Scientist: The surface in question is a mostly helical stretch of a winged helix-turn-helix transcriptional regulator from the Terrabacteria group, covered by a two-helix minibinder.

The target sequence: MKPEDQLSSIFAALADPIRREILVRLSRGPASVGEVAAPFEVSAPAISQHLKVLERAGLVTRTVQAQWRTLSLRPEPLDEAAAWVEQQRREWNLRLDSLAEHLERMQQRDPRQGRKDRQHRQHPQHLRKPQKPRNPQNSQNSTGNSGRGHPEEEETER

The starting binder: MKEAEAAEAMENIEKMFEEMEEKLDRILEMLEEGGDDEEVIQEAKKLYAESDEFFDFVERLLKLAQ

Structure prediction before any mutation:
């Protein structure tokens, strides 16, 4: 899957609640345009535009049988996008697990000494906090945390 | 669908991912500066939770289960 082009199209198609409802309806089976449009209080041109967006994203296809047109969900692009997101999540979690393992090794050496002697380890440039000389470190950047207790819920940075 | 709308949606997701990367960089700097071990662990737990919420949201959109 080409991640940038296909993902952008899929997420743009999913941004509208009407389009998401159309996809939910089609996940239950094929439907006519009229069946898809019936629950919504929008114009026929608006429904037609929504369907064009879904078709261009590869999420919906049409089949013509005699004079009838049937819309069907194509789940493959959604499944591929989901697999890509799951892979990104796994890679991200591996990086966080590596950080947690690093922290455990530092605590096993000397919890008190480890806090005072770690300034030469890694180089994240945009977060420089030489706070120890001027401030006791125990509270100034100790806003919420991601340590261990009851931690999560916070999207806020410190 | 217009390319501008697709680009905007992808940009929002990329920006959220960049924010998560920036938080990880800050945690790594706290380690380098000899910060409080408990504070670093708490910040890492917050980042785990924030990234879980982000990935859960995106995965839910892709599964149409809202």
């Amino acid at each position: 899957m080409k991640p940038e082009d296909q993902l952008s199209s899929i997420f743009a198609a999913l941004a509208d609640p009407i389009r998401r409802e159309i996809l939910v309806r089609l996940s239950r089976g094929p439907a006519s345009v009229g069946e898809v449009a019936a629950p919504f209080e929008v114009s026929a041109p608006a429904i037609s535009q929504h369907l064009k967006v879904l078709e261009r994203a590869g999420l919906v296809t049409r089949t013509v049988q005699a004079q009838w047109r049937t819309l069907s969900l194509r789940p493959e692009p959604l499944d591929e996008a989901a697999a890509w997101v799951e892979q990104q999540r796994r890679e991200w979690n591996l990086r966080l697990d590596s950080l947690a393992e690093h922290l455990e090794r530092m605590q096993q050496r000397d919890p008190r000494q480890g806090r005072k002697d770690r300034q030469h380890r890694q180089h994240p440039q945009h977060l420089r906090k030489p706070q120890k000389p001027r401030n006791p470190q125990n509270s100034q950047n100790s806003t919420g945390n991601s340590g261990r207790g009851h931690p999560e819920e916070e999207e806020t940075e410190r | 669908m217009k390319e501008a709308e697709a680009a905007e949606a992808m940009e929002n997701i990329e920006k959220m991912f960049e924010e998560m990367e920036e938080k990880l960089d800050r945690i790594l700097e706290m380690l380098e500066e000899g910060g409080d071990d408990e504070e670093v662990i708490q910040e890492a737990k917050k980042l785990y939770a924030e990234s879980d919420e982000f990935f859960d949201f995106v995965e839910r959109l892709l599964k149409l289960a809202q």

Colleague: Every structure here is predicted, and every binding outcome is computed from those structures rather than measured.

Scientist: Is the binder variant with lysine in place of Arg26, valine in place of Phe55 and asparagine in place of Leu61 a gain, a loss or neutral?

Colleague: A large predicted loss, with no reliable placement on the target. Phe55 originally rests against the target's Val85, Gln88, Arg89 and Trp92, whereas Leu61 only grazes the surface and Arg26 has no stable partner. Losing the aromatic ring is a plausible cause, though no edit is isolated.

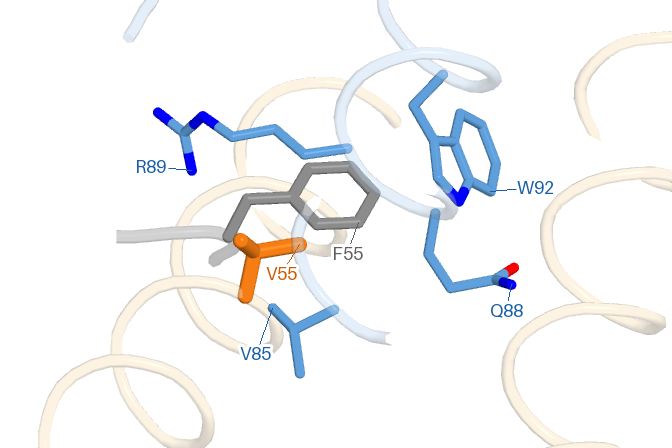
Valine (orange) in place of Phe55 (gray), with the target's Val85, Gln88, Arg89 and Trp92 (blue). Each close-up shows one of several predicted models, with close polar atoms joined by dashes; some don't hold up in repeat predictions, and the text doesn't count them.

Scientist: What is expected of arginine in place of Lys15, relative to the starting design?

Colleague: Likely comparable binding. Neither side chain holds on to the target, and the starting design remains the current lead.

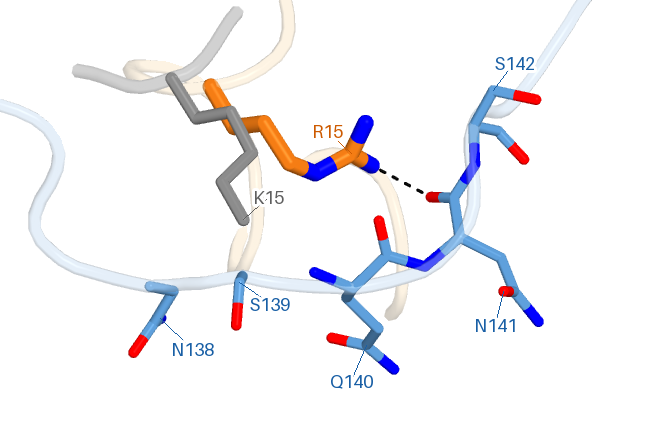
Arginine in place of Lys15, with target residues Asn138 to Ser142.

Scientist: How do arginine in place of Glu32 and valine in place of Leu62 affect binding?

Colleague: Favourably: predicted binding improves, and this becomes the current lead. Valine keeps leucine's hydrophobic contacts with the target's Phe11, Ala81, Ala82 and Val85, while position 32 loses only glancing ones. The binder resettles, bringing its Phe17 against target Trp84 and its Leu61 against target Arg20. The shorter side chain may permit this, but either edit could be responsible.

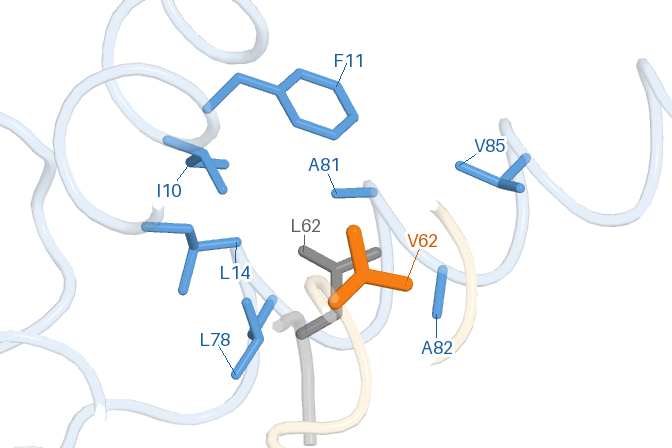
Valine in place of Leu62, with the target's Phe11, Ala81, Ala82 and Val85.

Scientist: How would you label proline in place of Met1 with alanine in place of Glu18?

Colleague: Neutral, by prediction. Met1's contacts with the target's Gln49 and Val53 disappear, so they seem dispensable, and position 18 has no lasting partner either way.

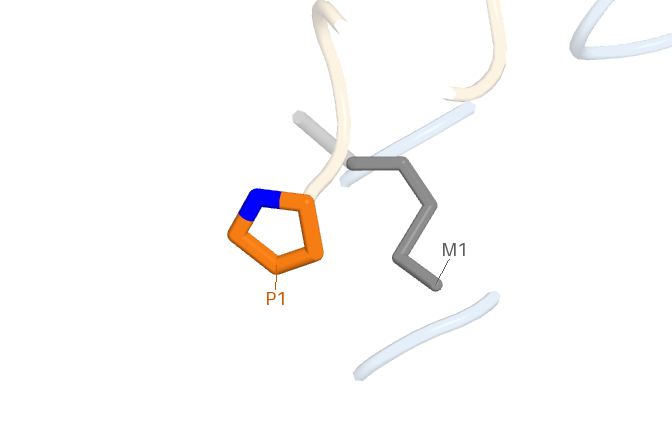
Proline in place of Met1, with no target residue near enough to draw.

Scientist: What is the outlook for alanine in place of Lys46, phenylalanine in place of Glu59 and aspartate in place of Val62?

Colleague: Likely severely impaired, with no dependable binding arrangement. Lys46 has no contact to lose, but phenylalanine cannot keep Glu59's salt bridge to target Arg89, and aspartate brings charge to the hydrophobic patch around target Phe11. Either could be costly.

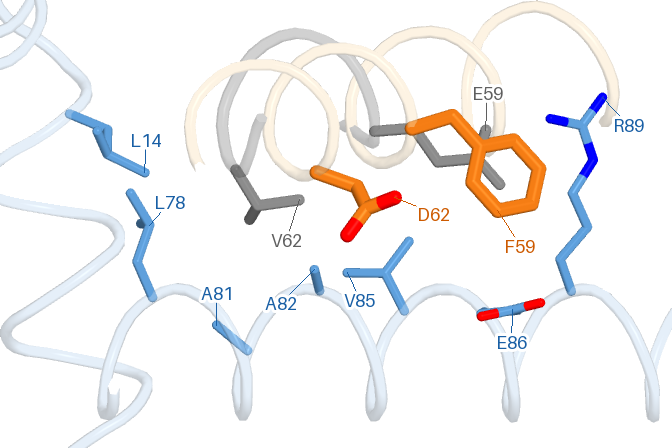
Aspartate in place of Val62 and phenylalanine in place of Glu59, overlaid on the earlier pose with the target's Ala81, Ala82, Val85 and Arg89.

Scientist: Characterise glutamate in place of Met10, phenylalanine in place of Asp36 and tyrosine in place of Glu43.

Colleague: Very unfavourable for modelled binding. Met10 lies against the target's Ser8, Phe11 and Trp84, and glutamate keeps only Ser8, probably because a carboxylate suits aromatic faces poorly. The variant falls even though Phe36 reaches the target's Leu103, Met106, Gln107 and Gln113. Position 43 remains unengaged.

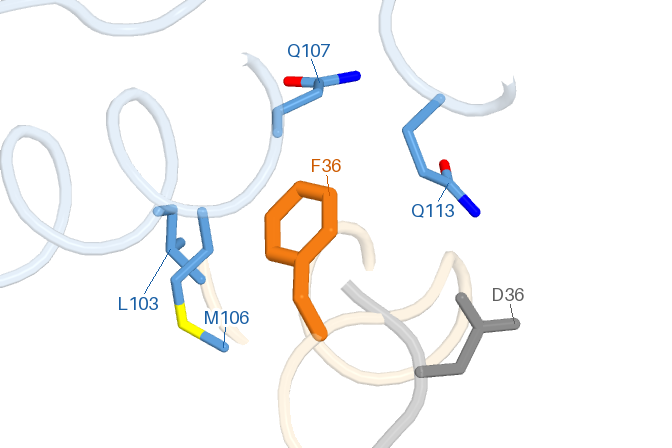
Phenylalanine in place of Asp36, with the target's Leu103, Met106, Gln107 and Gln113.

Scientist: Gain, loss or neutral for lysine in place of Arg26, isoleucine in place of Leu61 and lysine in place of Val62?

Colleague: A heavy computed loss, without a trustworthy complex. In the current lead, Arg26 is free, Leu61 meets target Arg20, and Val62 occupies the hydrophobic patch. Both charges at position 62 now accompany failure, suggesting that it needs a nonpolar residue, although neither is tried alone.

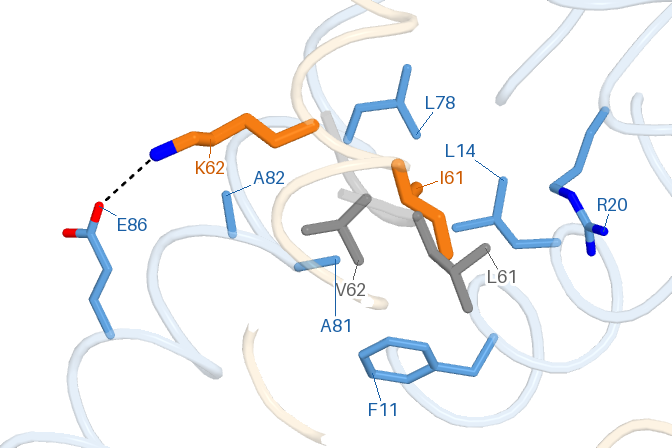
Lysine in place of Val62 and isoleucine in place of Leu61, with the target's Phe11, Arg20, Ala81 and Ala82.

Scientist: How should isoleucine in place of Leu31 compare with the current lead?

Colleague: Likely improved, and the edit is carried forward. Leucine touches the target's His102 and Met106, while isoleucine retains His102 in a shifted pose. This edit alone earns the credit, but the contacts do not explain why.

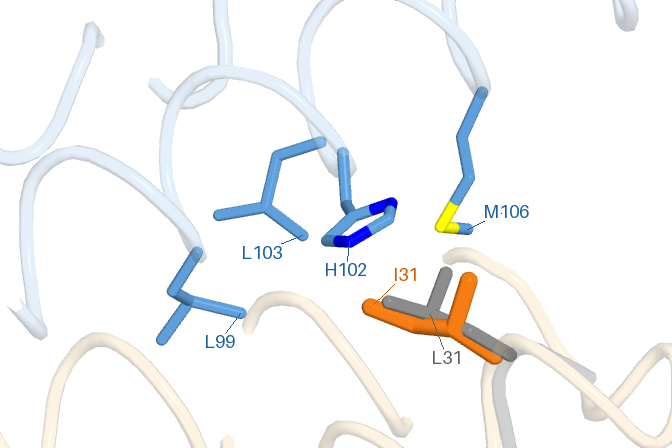
Isoleucine in place of Leu31, with the target's Leu99, His102, Leu103 and Met106.

Scientist: What is the effect of proline in place of Met20?

Colleague: Strongly unfavourable in the prediction, which gives no convincing pose. Met20 leans on target Trp92 from within the first helix. Proline removes that long side chain and lacks a backbone hydrogen-bond donor, so it probably disrupts the helix too.

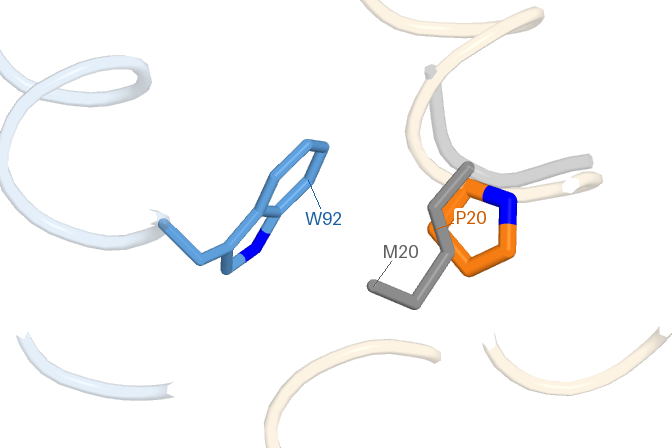
Proline in place of Met20, overlaid on the earlier pose with target Trp92.

Scientist: Which label fits glutamate in place of Met10 with isoleucine in place of Ala44?

Colleague: A large predicted loss. Position 10 lets go of the target, and the binder's Ala9 and Phe17 lose contacts as well. Position 44 trades target Leu103 for Leu99. Glu10 is common to two poor variants, making it the likelier culprit, though unproven.

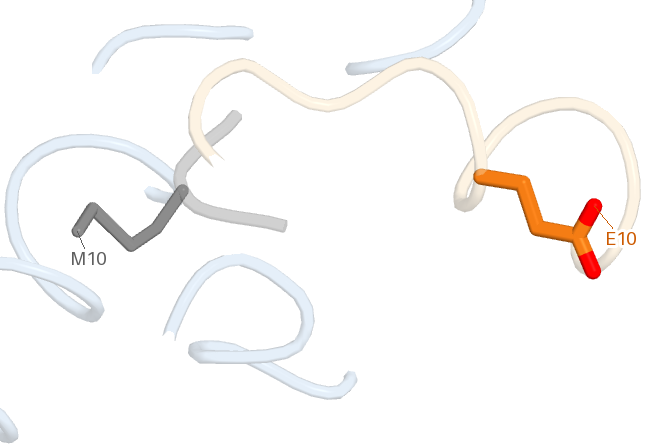
Glutamate in place of Met10, with no target residue within drawing range.

Scientist: What is expected of arginine in place of Lys45?

Colleague: Likely comparable to the current lead. Lysine brushes target Leu127, and arginine brushes His120. A salt bridge from binder Glu38 to target Arg121 disappears at no evident cost.

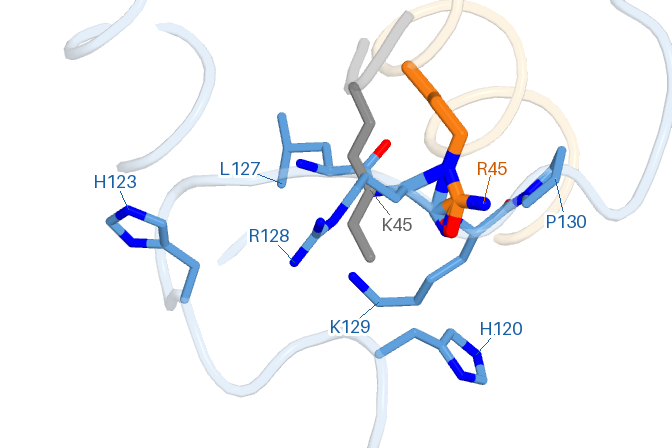
Arginine in place of Lys45, with the target's His120, His123 and Leu127.

Scientist: Characterise leucine in place of Phe17, aspartate in place of Gly35 and valine in place of Ser51.

Colleague: Favourable: computed binding improves, and all three edits enter the current lead. Valine gives up serine's hydrogen bond to target Trp92 but nestles against both Trp92 and Leu96, a nonpolar surface that plausibly suits it. Leu17 keeps target Trp84 and releases Gln88, while binder Ile13 also reaches Trp84. Asp35 only skims the target's Gln125 and His126. The contributions cannot be separated.

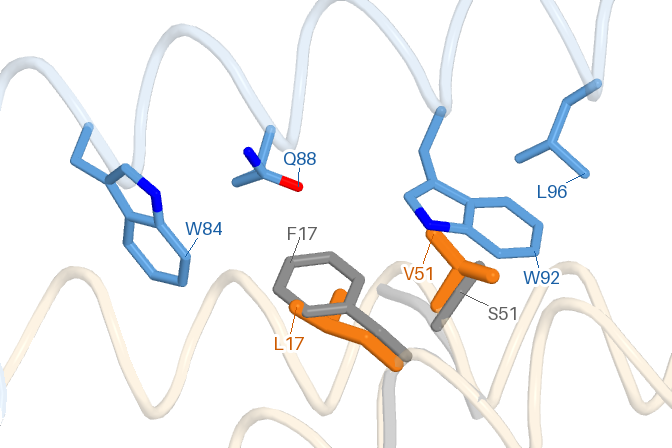
Valine in place of Ser51 and leucine in place of Phe17, with the target's Trp84, Gln88, Trp92 and Leu96.

Scientist: Is isoleucine in place of Glu38 with leucine in place of Val40 a gain, a loss or neutral?

Colleague: A predicted loss. Position 38 has no stable partner before or after, and position 40 still meets target Met106. However, the binder shifts: its Leu24, Leu28 and Asp37 lose the target's Leu99, His102 and Met106 respectively, though its Ile27 gains Leu99. The bulkier leucine may nudge this end out of place.

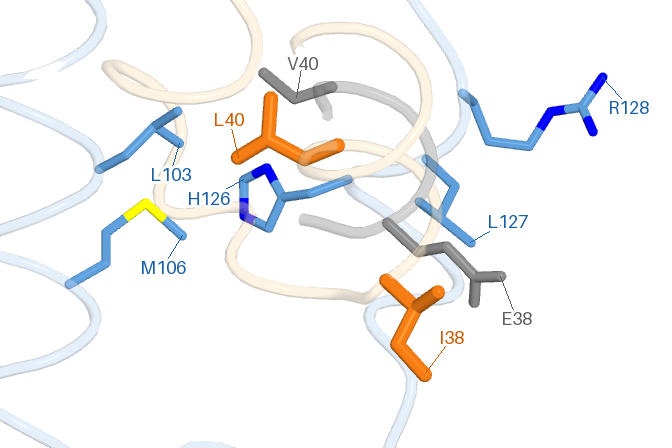
Leucine in place of Val40 and isoleucine in place of Glu38, with the target's Leu103, Met106 and Leu127.

Scientist: How should isoleucine in place of Glu8 with leucine in place of Ile41 fare?

Colleague: Likely about as well as the current lead. Ile8 picks up target Ala15, and Leu41 adds the target's Leu103 and Gln107 to Met106, while binder Glu59 loses its packing against target Arg89. New contacts need not mean a better design.

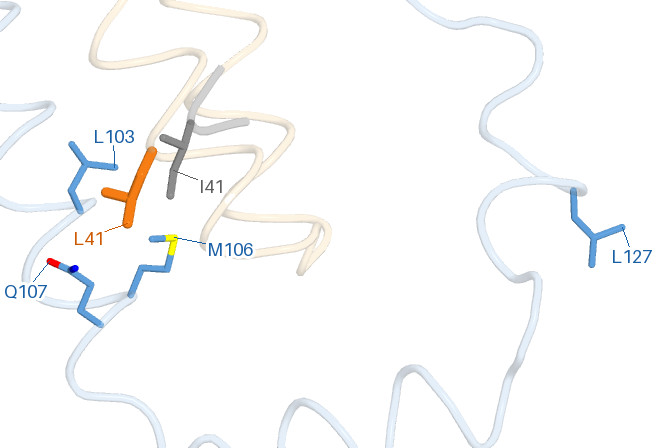
Leucine in place of Ile41, with the target's Leu103, Met106 and Gln107.

Scientist: What effect do leucine in place of Glu29 and isoleucine in place of Val40 have?

Colleague: Neutral: modelled binding is essentially unaltered. Position 29 stays unengaged, and Ile40 keeps target Met106. Isoleucine is as large as leucine, so size alone at position 40 cannot explain the earlier loss. Branching or the accompanying edit may matter.

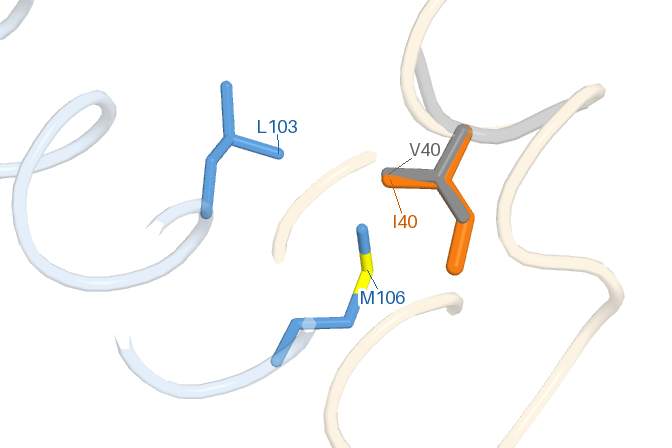
Isoleucine in place of Val40, with the target's Leu103 and Met106.

Scientist: How would you label proline in place of Asp37?

Colleague: Neutral, as predicted binding goes. Both residues touch target Met106. Position 37 begins the second helix, where proline is generally easier to accommodate than mid-helix.

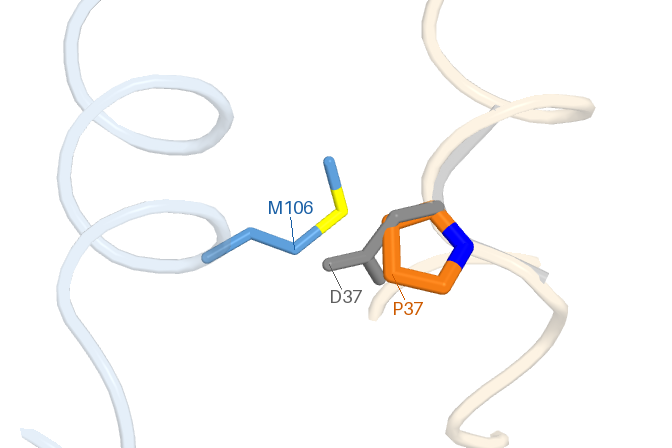
Proline in place of Asp37, with target Met106.

Scientist: Which design is best overall?

Colleague: The one carrying Leu17, Ile31, Arg32, Asp35, Val51 and Val62. Its predicted binding is far better than the starting design's, and its interface is modelled with confidence.

Its sequence: MKEAEAAEAMENIEKMLEEMEEKLDRILEMIREGDDDEEVIQEAKKLYAEVDEFFDFVERLVKLAQ

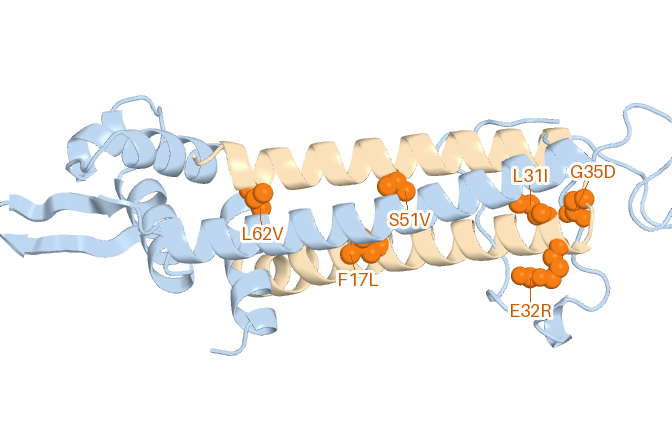
The whole final complex, with the target pale blue, the binder pale orange and the changed side chains as orange spheres.

Scientist: What does this target want from a binder?

Colleague: The predictions favour a long hydrophobic face. At one end, the binder's Met10, Ile13, Leu17, Val58 and Val62 cover the patch formed by the target's Phe11, Trp84 and Val85. Centrally, the binder's Met20, Leu24, Val51 and aromatic Phe55 surround target Trp92, while its Tyr48 hydrogen-bonds to the backbone of target Leu96. At the other end, the binder's branched Ile31, Val40 and Ile41 meet target Met106. Alongside that face, the binder's acidic Asp52, Asp56 and Glu59 pair with target Arg89.

The predictions argue against proline at position 20. Less conclusively, because the edits come in groups, they disfavour charge at 10 or 62, leucine at 40, and removal of the ring at 55 or the acid at 59. Swapping lysine for arginine at peripheral positions such as 15 and 45 is expected to change little.